# A nanobody against a Bacillales methyltransferase

The starting design is a 115-residue nanobody that rests its three CDR loops and part of its framework against the strands and neighbouring loops of a Bacillales methyltransferase. Every structure here is a computed model, and every binding outcome is a prediction drawn from those models.

Target: MLADNGIFIFDTRFPSKEELIQPSTEEYWTSVSDEKGRKCDLYTEMTYDSIQQIQHYITTRRFYEDDMQVEELKTTIDLRYTYPQELERLLVVNGFELLHIYNDWEGNELGEDCYSMVVVCRKKK

Starting nanobody: EVQLVESGGGLVQAGESLRLSCAASGSLSSYRELGWYRQPPGKQREGVAAIPLGIFTLYAESVKGRFAISKANAKNTVYLQMNSLRPEDTAVYYCKVIRGSDRYWGQGTQVTVSS

Co-folded model of the target and the binder:
Amino acid sequence: MLADNGIFIFDTRFPSKEELIQPSTEEYWTSVSDEKGRKCDLYTEMTYDSIQQIQHYITTRRFYEDDMQVEELKTTIDLRYTYPQELERLLVVNGFELLHIYNDWEGNELGEDCYSMVVVCRKKK
Amino acid sequence: EVQLVESGGGLVQAGESLRLSCAASGSLSSYRELGWYRQPPGKQREGVAAIPLGIFTLYAESVKGRFAISKANAKNTVYLQMNSLRPEDTAVYYCKVIRGSDRYWGQGTQVTVSS
């Protein structure tokens, strides 16, 4: 992050239109053996909570002995997205001035097929 | 439609390194996940490394600490740096990207590690 009166630039992701209307399904990712020789199958899944605007990336580990599932562990990584109008309000409330939002780090303008934002702002004078 | 072209595979000896590249026809920022999979001889295709949501990393336990996934957005390219290679890493390696609900795969590149 830049100091006061400096330019602050960061990126963030949009969910695609497909992610907003189609829930992700669990997919097999890989298999490993644990320290005791049990088979562990790893699955991944991404879901979207449209009310909280959170993408959940879920990793499920299923452990087997003699082809019977004996344990299941889930871990989740969450990413909140912030829509452009919401982002501008948040910046203003926190003492920043929005200078521009680009679609990417190459400086293309934000458009209808946007999957990310590169946000340029400055702390208010 | 997304096109993915892998390169960098080959024959190496155990302990050596390789770097795989995957050139994508579209912007990497449009994909909600970027990843590398492999199919060992006689086995099903399995995940190796991924960049979910463009900023996190996930590794198969068997490669953690030896392999590193990365990307160069300016080149629309995903990489897999493979260090300390072992014979069990022998496989066809595939690049995969996900855009929305669609999954796209490359044609694969062979990596063979001799003892």

Numbering is sequential along each chain and follows no antibody scheme. In CDR1, Arg32 forms a salt bridge with the target's Glu19. In CDR2, Pro52, Leu53, Phe56 and Leu58 cover a largely hydrophobic target surface that includes Trp29, Tyr57, Ile77 and Leu79. In CDR3, Lys96 and Arg103 pair with target Glu27, while framework Gly47 bonds backbone to backbone with target Trp29.

Each mutant changes the running best, initially this design, and is compared with it.

## The three loops and their footholds

Q: What does S29N+K96G+G100R do?

A: The modelled interface holds level, so the start remains the running best. Asn29 hydrogen-bonds to target Asp11 and Arg100 pairs with target Glu18, but Gly96 gives up the salt bridge to target Glu27. Gains and loss may cancel.

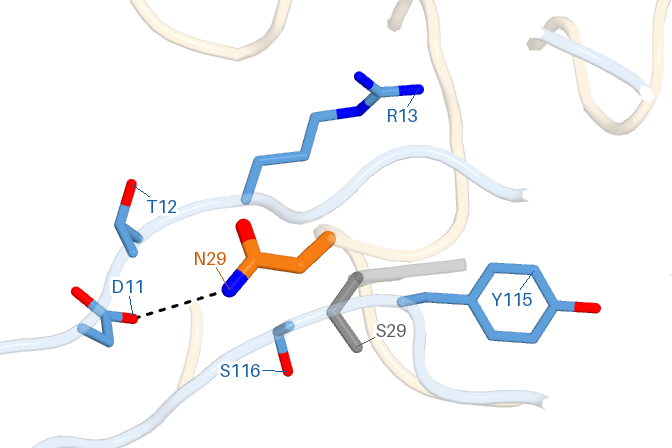
S29N near target Asp11, Arg13 and Ser116, with the old side chain gray, the new one orange and target residues blue. In every panel, a dashed line is a polar contact in that particular model; the text follows the consensus of the predictions, so the two can differ.

Q: How does S29L+L53D+R103W fare?

A: The modelled interface deteriorates sharply, and no reliable placement emerges. Leu53 had lain against target Met46, Gln55 and Leu79, where a charge is probably costly. Tryptophan also cannot replace Arg103's salt bridge, so the blame stays unassigned.

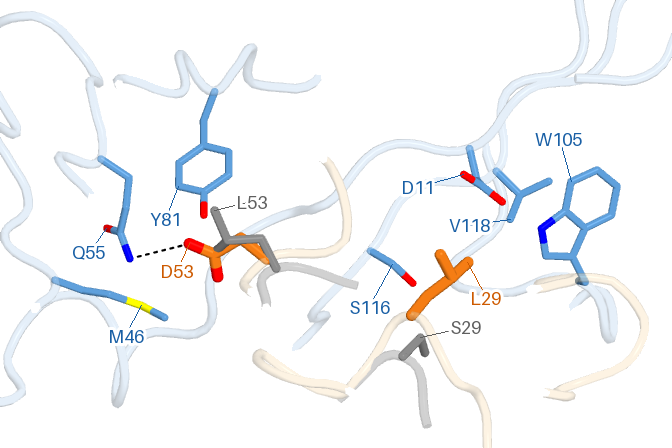
L53D and S29L, with target Asp11, Met46, Gln55 and Ser116.

Q: What about Y59F, in CDR2?

A: The modelled interface is essentially unchanged. Either ring only grazes target Trp29, so the hydroxyl seems dispensable.

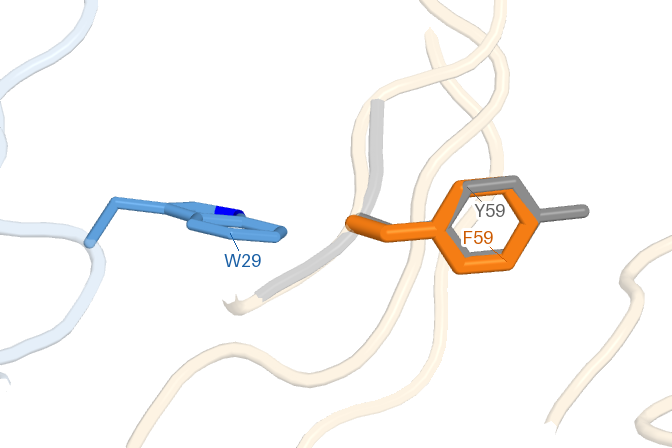
Y59F beside target Trp29.

Q: What happens with R32L?

A: The modelled interface improves, making this the running best. Arginine's salt bridge to target Glu19 goes, but leucine keeps contact with Met46 and adds Arg13 and Gln55. Binder Ile98 also meets target Met46, and Gly100's backbone bonds to target Glu19. A slimmer side chain may let the loops settle more snugly.

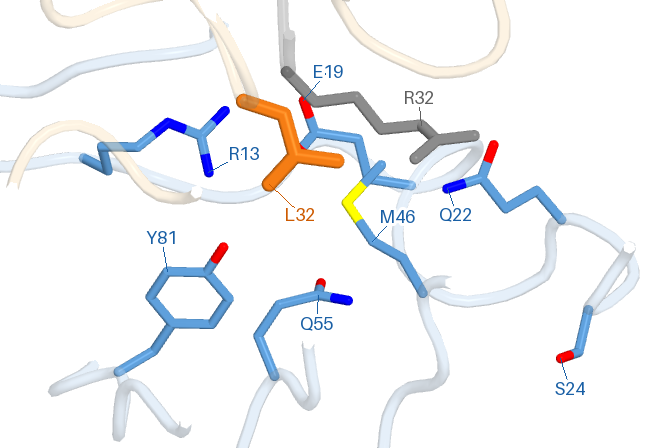
R32L among target Arg13, Glu19, Met46 and Gln55.

Q: And L58Y+I98V+R103K?

A: Here the modelled interface deteriorates. Tyr58 keeps target Trp29 and adds Leu42, Thr59 and a hydrogen bond to Arg61, while Lys103 preserves the salt bridge. However, the shorter Val98 loses target Met46, and binder Glu33 loses target Tyr57, which may outweigh those additions.

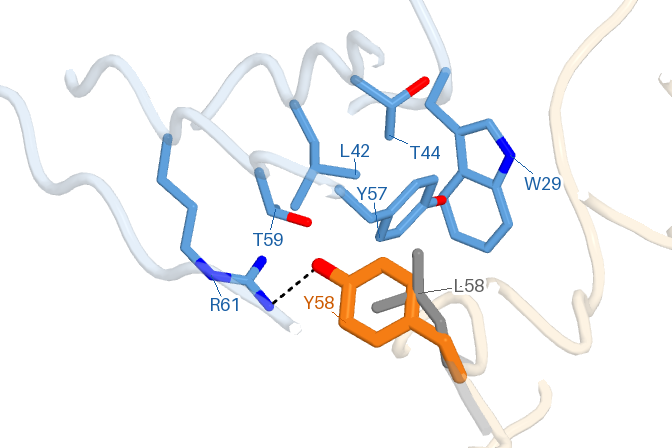
L58Y with target Trp29, Leu42, Thr59 and Arg61.

Q: Where does E33M+R99W+G100N lead?

A: To a deterioration of the modelled interface. Met33 trades glutamate's hydrogen bond to target Tyr57 for contact with Met46. Trp99 stays against target Tyr115, and Asn100 bonds to target Ser16 where glycine bonded to Glu19. These exchanges single out no cause.

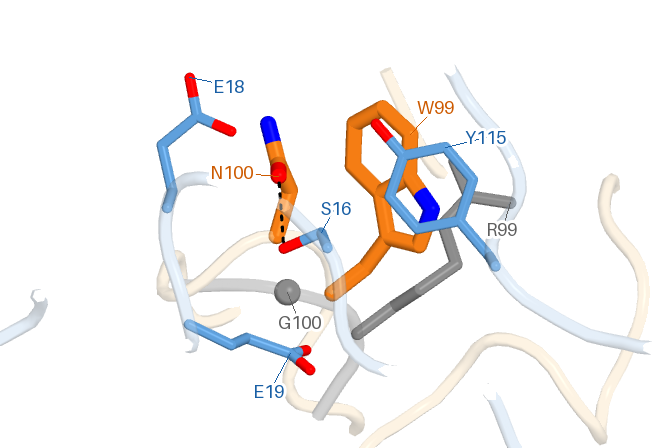
G100N and R99W near target Ser16, Glu18, Glu19 and Tyr115.

## CDR2 and the surface around target Ile77

Q: What comes of Y31T+F56Y+I98Q?

A: The modelled interface deteriorates greatly. Thr31's backbone bonds to target Arg13, and Tyr56 keeps target Ile77 while bonding to the Asp78 backbone. Polar Gln98, though, abandons target Met46. That loss of hydrophobic contact may contribute, though the changes cannot be separated.

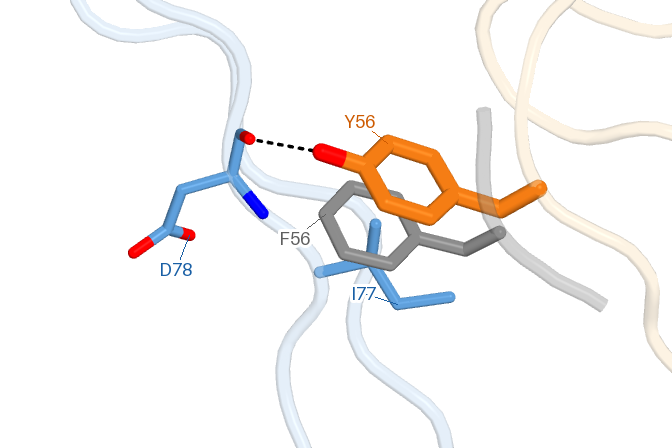
F56Y beside target Ile77 and Asp78.

Q: What follows from I55M+F56Y+R99M?

A: The modelled interface again deteriorates steeply, leaving the nanobody's position uncertain. Previously Ile55 brushed target Leu79, Phe56 met Ile77 and Arg99 met Tyr115. Tyrosine at 56 now features in two large setbacks, although never alone.

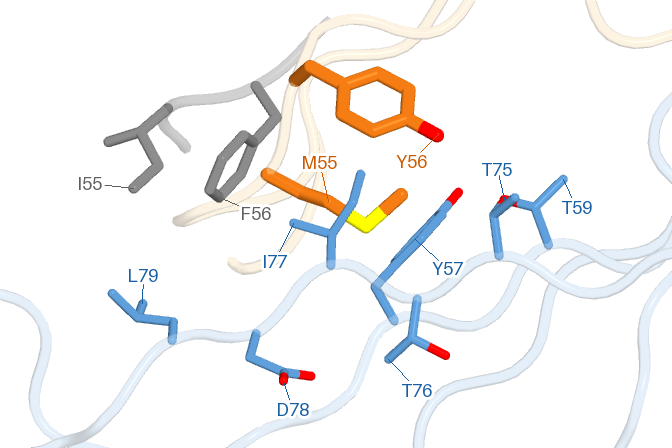
I55M and F56Y laid onto the earlier pose, near target Ile77, Asp78 and Leu79.

Q: How about L53E+R99Y+G100D?

A: A severe deterioration of the modelled interface follows, with no dependable pose. Leu53 had nestled among target Gln55, Tyr57, Ile77 and Leu79, an unpromising site for a carboxylate. Asp100 might also be repelled by target Glu18 and Glu19.

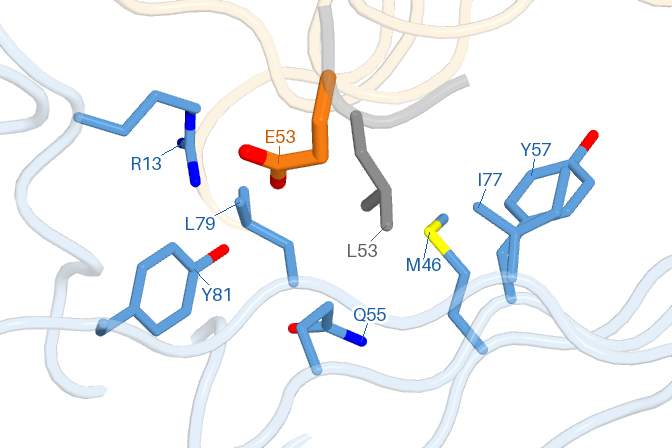
L53E laid onto the earlier pose, among target Gln55, Tyr57, Ile77 and Leu79.

Q: What does L53V do by itself?

A: The modelled interface deteriorates. Valine retains target Leu79 but loses Gln55, Tyr57 and Ile77. This site apparently needs leucine's reach as well as its hydrophobicity.

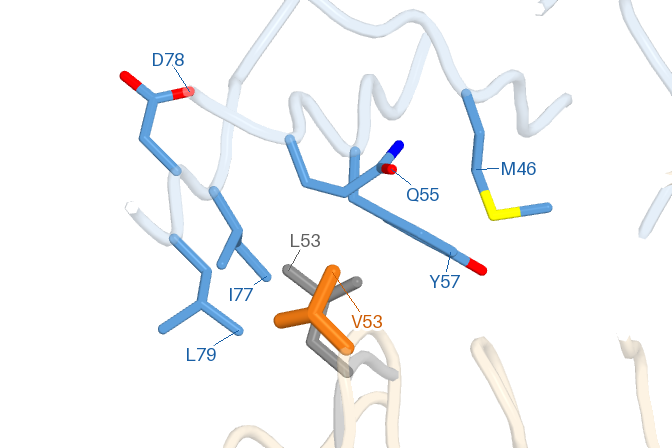
L53V with target Gln55, Tyr57, Ile77 and Leu79.

Q: And F56W by itself?

A: The modelled interface stays about even, and the change is not kept. Tryptophan leans on target Ile77 as phenylalanine did, its extra bulk finding no new partner.

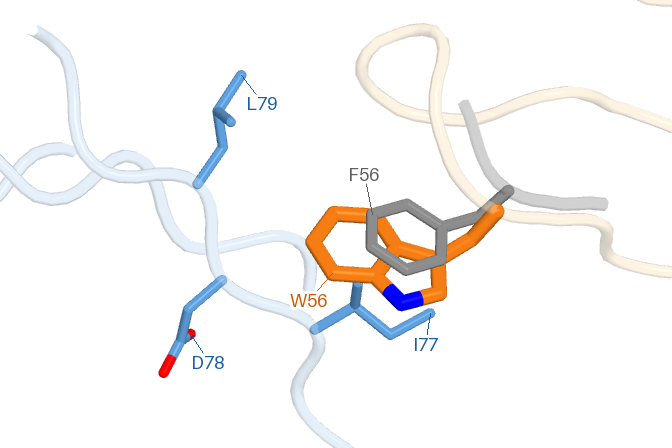
F56W beside target Ile77 and Leu79.

## The target's strands and its Glu18 to Pro23 stretch

Q: What is the effect of L32R+R99N+S101E?

A: The modelled interface deteriorates, and the pose shifts. Arg32 keeps target Met46 but loses Arg13 and Gln55, consistent with the earlier advantage of leucine. Asn99 moves from target Tyr115 to Glu18, and Glu101 from Glu18 to Ile21 and Pro23.

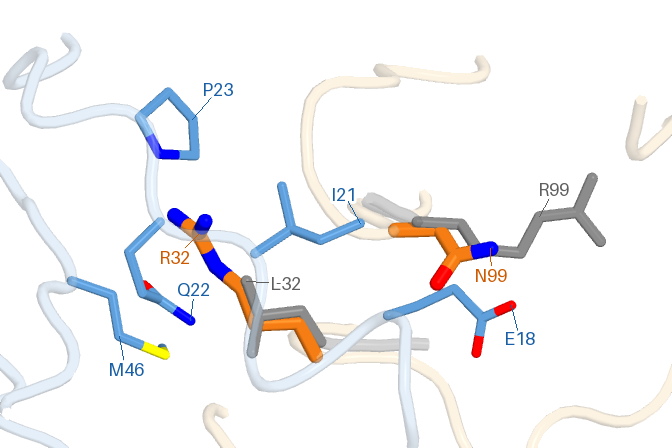
L32R and R99N, with the old binder laid onto the new pose, near target Glu18 and Met46.

Q: How does P52I+L58R+D102A compare?

A: The modelled interface improves, and all three changes enter the running best. Ile52 takes over proline's contact with target Tyr57. Arg58 keeps target Trp29 and adds hydrogen bonds to Tyr57 and Thr59, despite the like charge of target Arg61 nearby. Position 102 makes no steady contact either way. The new bonds may help, but no change is tested alone.

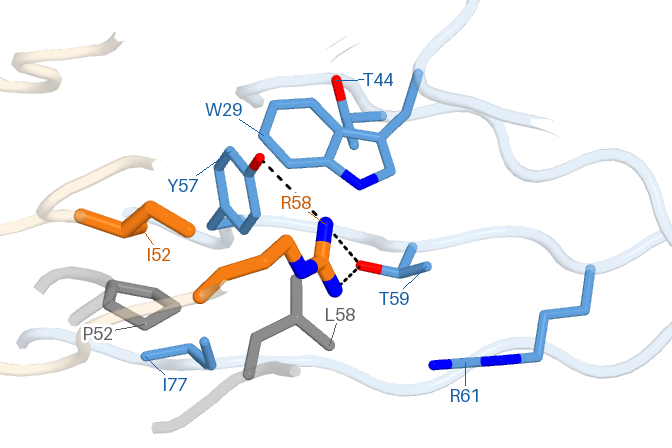
L58R and P52I with target Trp29, Tyr57, Thr59 and Arg61.

Q: What about L53I+F56A+R103N?

A: The pose moves as the modelled interface deteriorates. Ile53 leaves leucine's hydrophobic site and merely skims target Arg13, Ala56 loses target Ile77, and Asn103 forfeits the salt bridge to target Glu27. Any of these losses could matter.

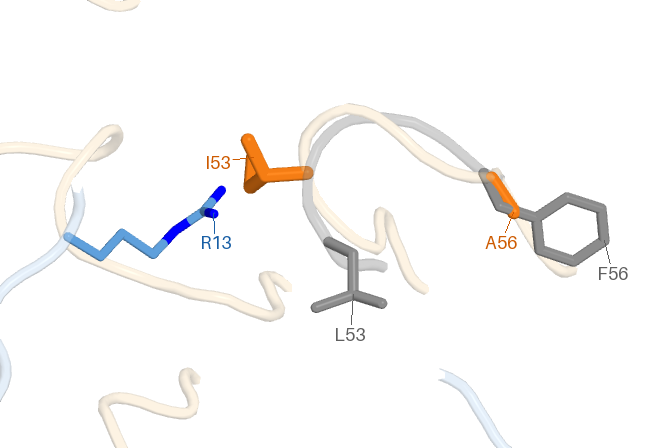
L53I and F56A, with the old binder laid onto the new pose, and target Arg13.

Q: What results from I52P+R58M+S101L?

A: The modelled interface holds steady, as does the running best. Pro52 still meets target Tyr57, and Met58 covers target Trp29 and Tyr57 without arginine's hydrogen bonds. Leu101 gains target Gln22, Pro23 and a backbone bond to Glu18, perhaps compensating.

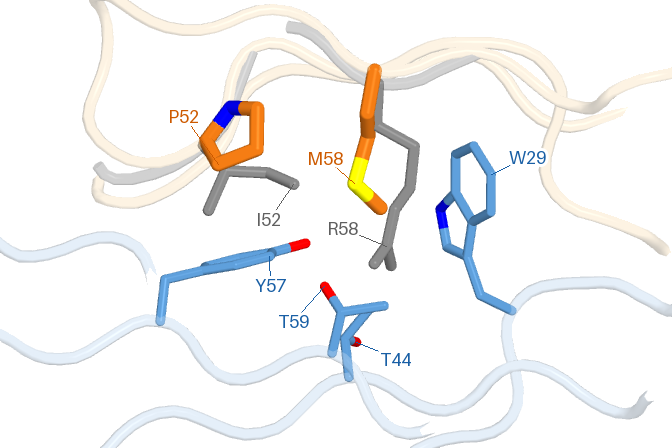
R58M and I52P, with the old binder laid onto the new pose, near target Trp29, Tyr57 and Thr59.

Q: What does I52S do alone?

A: The modelled interface deteriorates. Serine adds a hydrogen bond to target Tyr57, while binder Arg58 stops resting against target Thr59. Nonpolar cover, from isoleucine or proline, seems worth more here than the new bond.

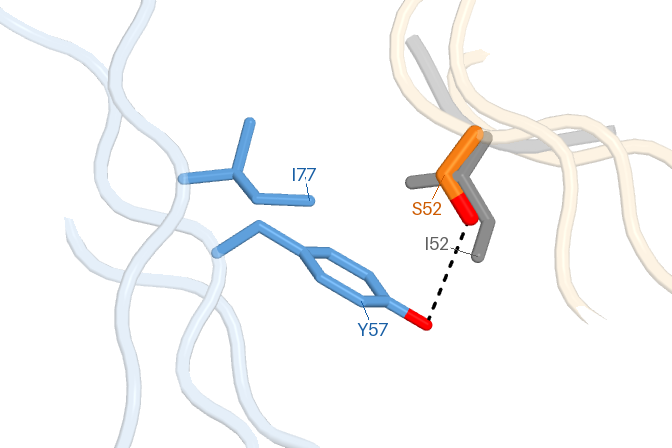
I52S near target Tyr57 and Ile77.

Q: How does L32K+F56I+S101G turn out?

A: The modelled interface improves, and this mutant becomes the running best. Lys32 keeps target Met46 and Glu19, gives up Arg13, and bonds to the backbones of Glu19 and Ile21. Ile56 retains target Ile77. Where serine hardly engaged, Gly101 bonds backbone to backbone with target Ile21. Securing this stretch from two loops is a plausible reason, though credit cannot be divided.

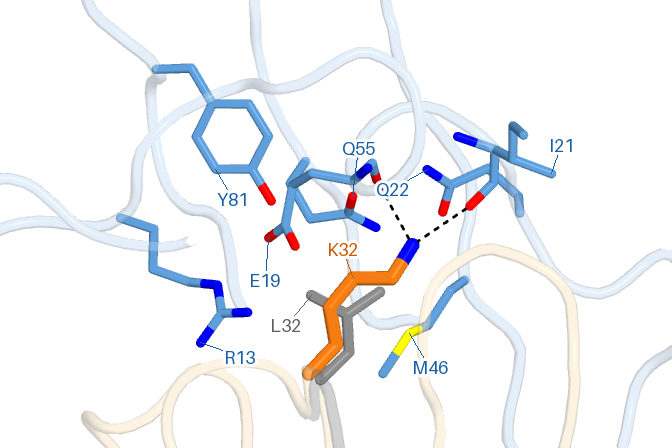
L32K with target Arg13, Glu19, Ile21 and Met46.

Q: What happens with S30R+R58M+G101S?

A: The modelled interface deteriorates markedly, in a shifted pose. Arg30 only brushes target Tyr115, Met58 loses target Thr59, and Ser101 loses the bond to target Ile21. Both Met58 and Ser101 were tolerated in other settings, so bulky Arg30 or the combination is suspect.

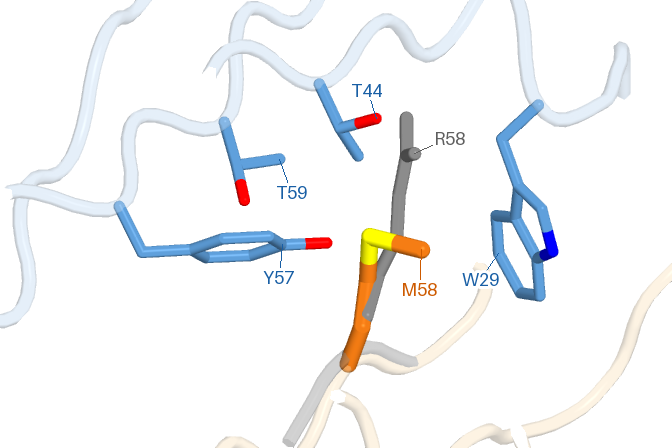
R58M, with the old binder laid onto the new pose, near target Trp29, Thr44 and Thr59.

Q: And R99Q?

A: The modelled interface is much the same, so the change is left behind. Glutamine gives up the salt bridge to target Glu18 and most contact with Tyr115, suggesting that these add little.

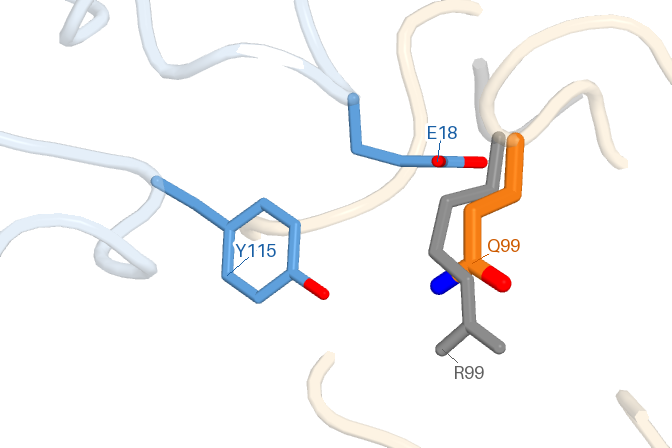
R99Q near target Glu18 and Tyr115.

## The whole interface

The best design overall is the one produced by L32K+F56I+S101G. It differs from the start by R32K+P52I+F56I+L58R+S101G+D102A, and its modelled interface is greatly improved and confidently predicted.

Final nanobody: EVQLVESGGGLVQAGESLRLSCAASGSLSSYKELGWYRQPPGKQREGVAAIILGIITRYAESVKGRFAISKANAKNTVYLQMNSLRPEDTAVYYCKVIRGGARYWGQGTQVTVSS

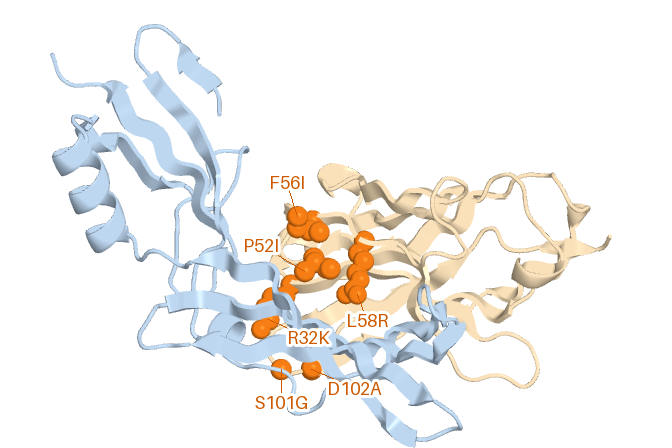
The final complex, with the target pale blue, the binder pale orange and side chains that differ from the start as orange spheres.

The predictions favor hydrophobic cover over the target's strands. The clearest cases are binder Leu53, near target Gln55 and Leu79, and a nonpolar residue at 52 against target Tyr57. Position 56 accepts isoleucine, phenylalanine or tryptophan against target Ile77, and Ile98 is retained beside target Met46. A long side chain at 58 covers target Trp29, with arginine also bonding to Thr59.

Around this core, they favor designs in which Lys32 and Gly101 bond to the target backbone at Glu19 and Ile21, Lys96 and Arg103 pair with target Glu27, and the framework keeps hold of target Trp29.

They disfavor valine at 53 and serine at 52. On the weaker evidence of combined changes, they also disfavor acids at 53, tyrosine or alanine at 56, smaller or polar residues at 98, and arginine at 30. An added hydrogen bond or salt bridge does not by itself ensure better predicted binding.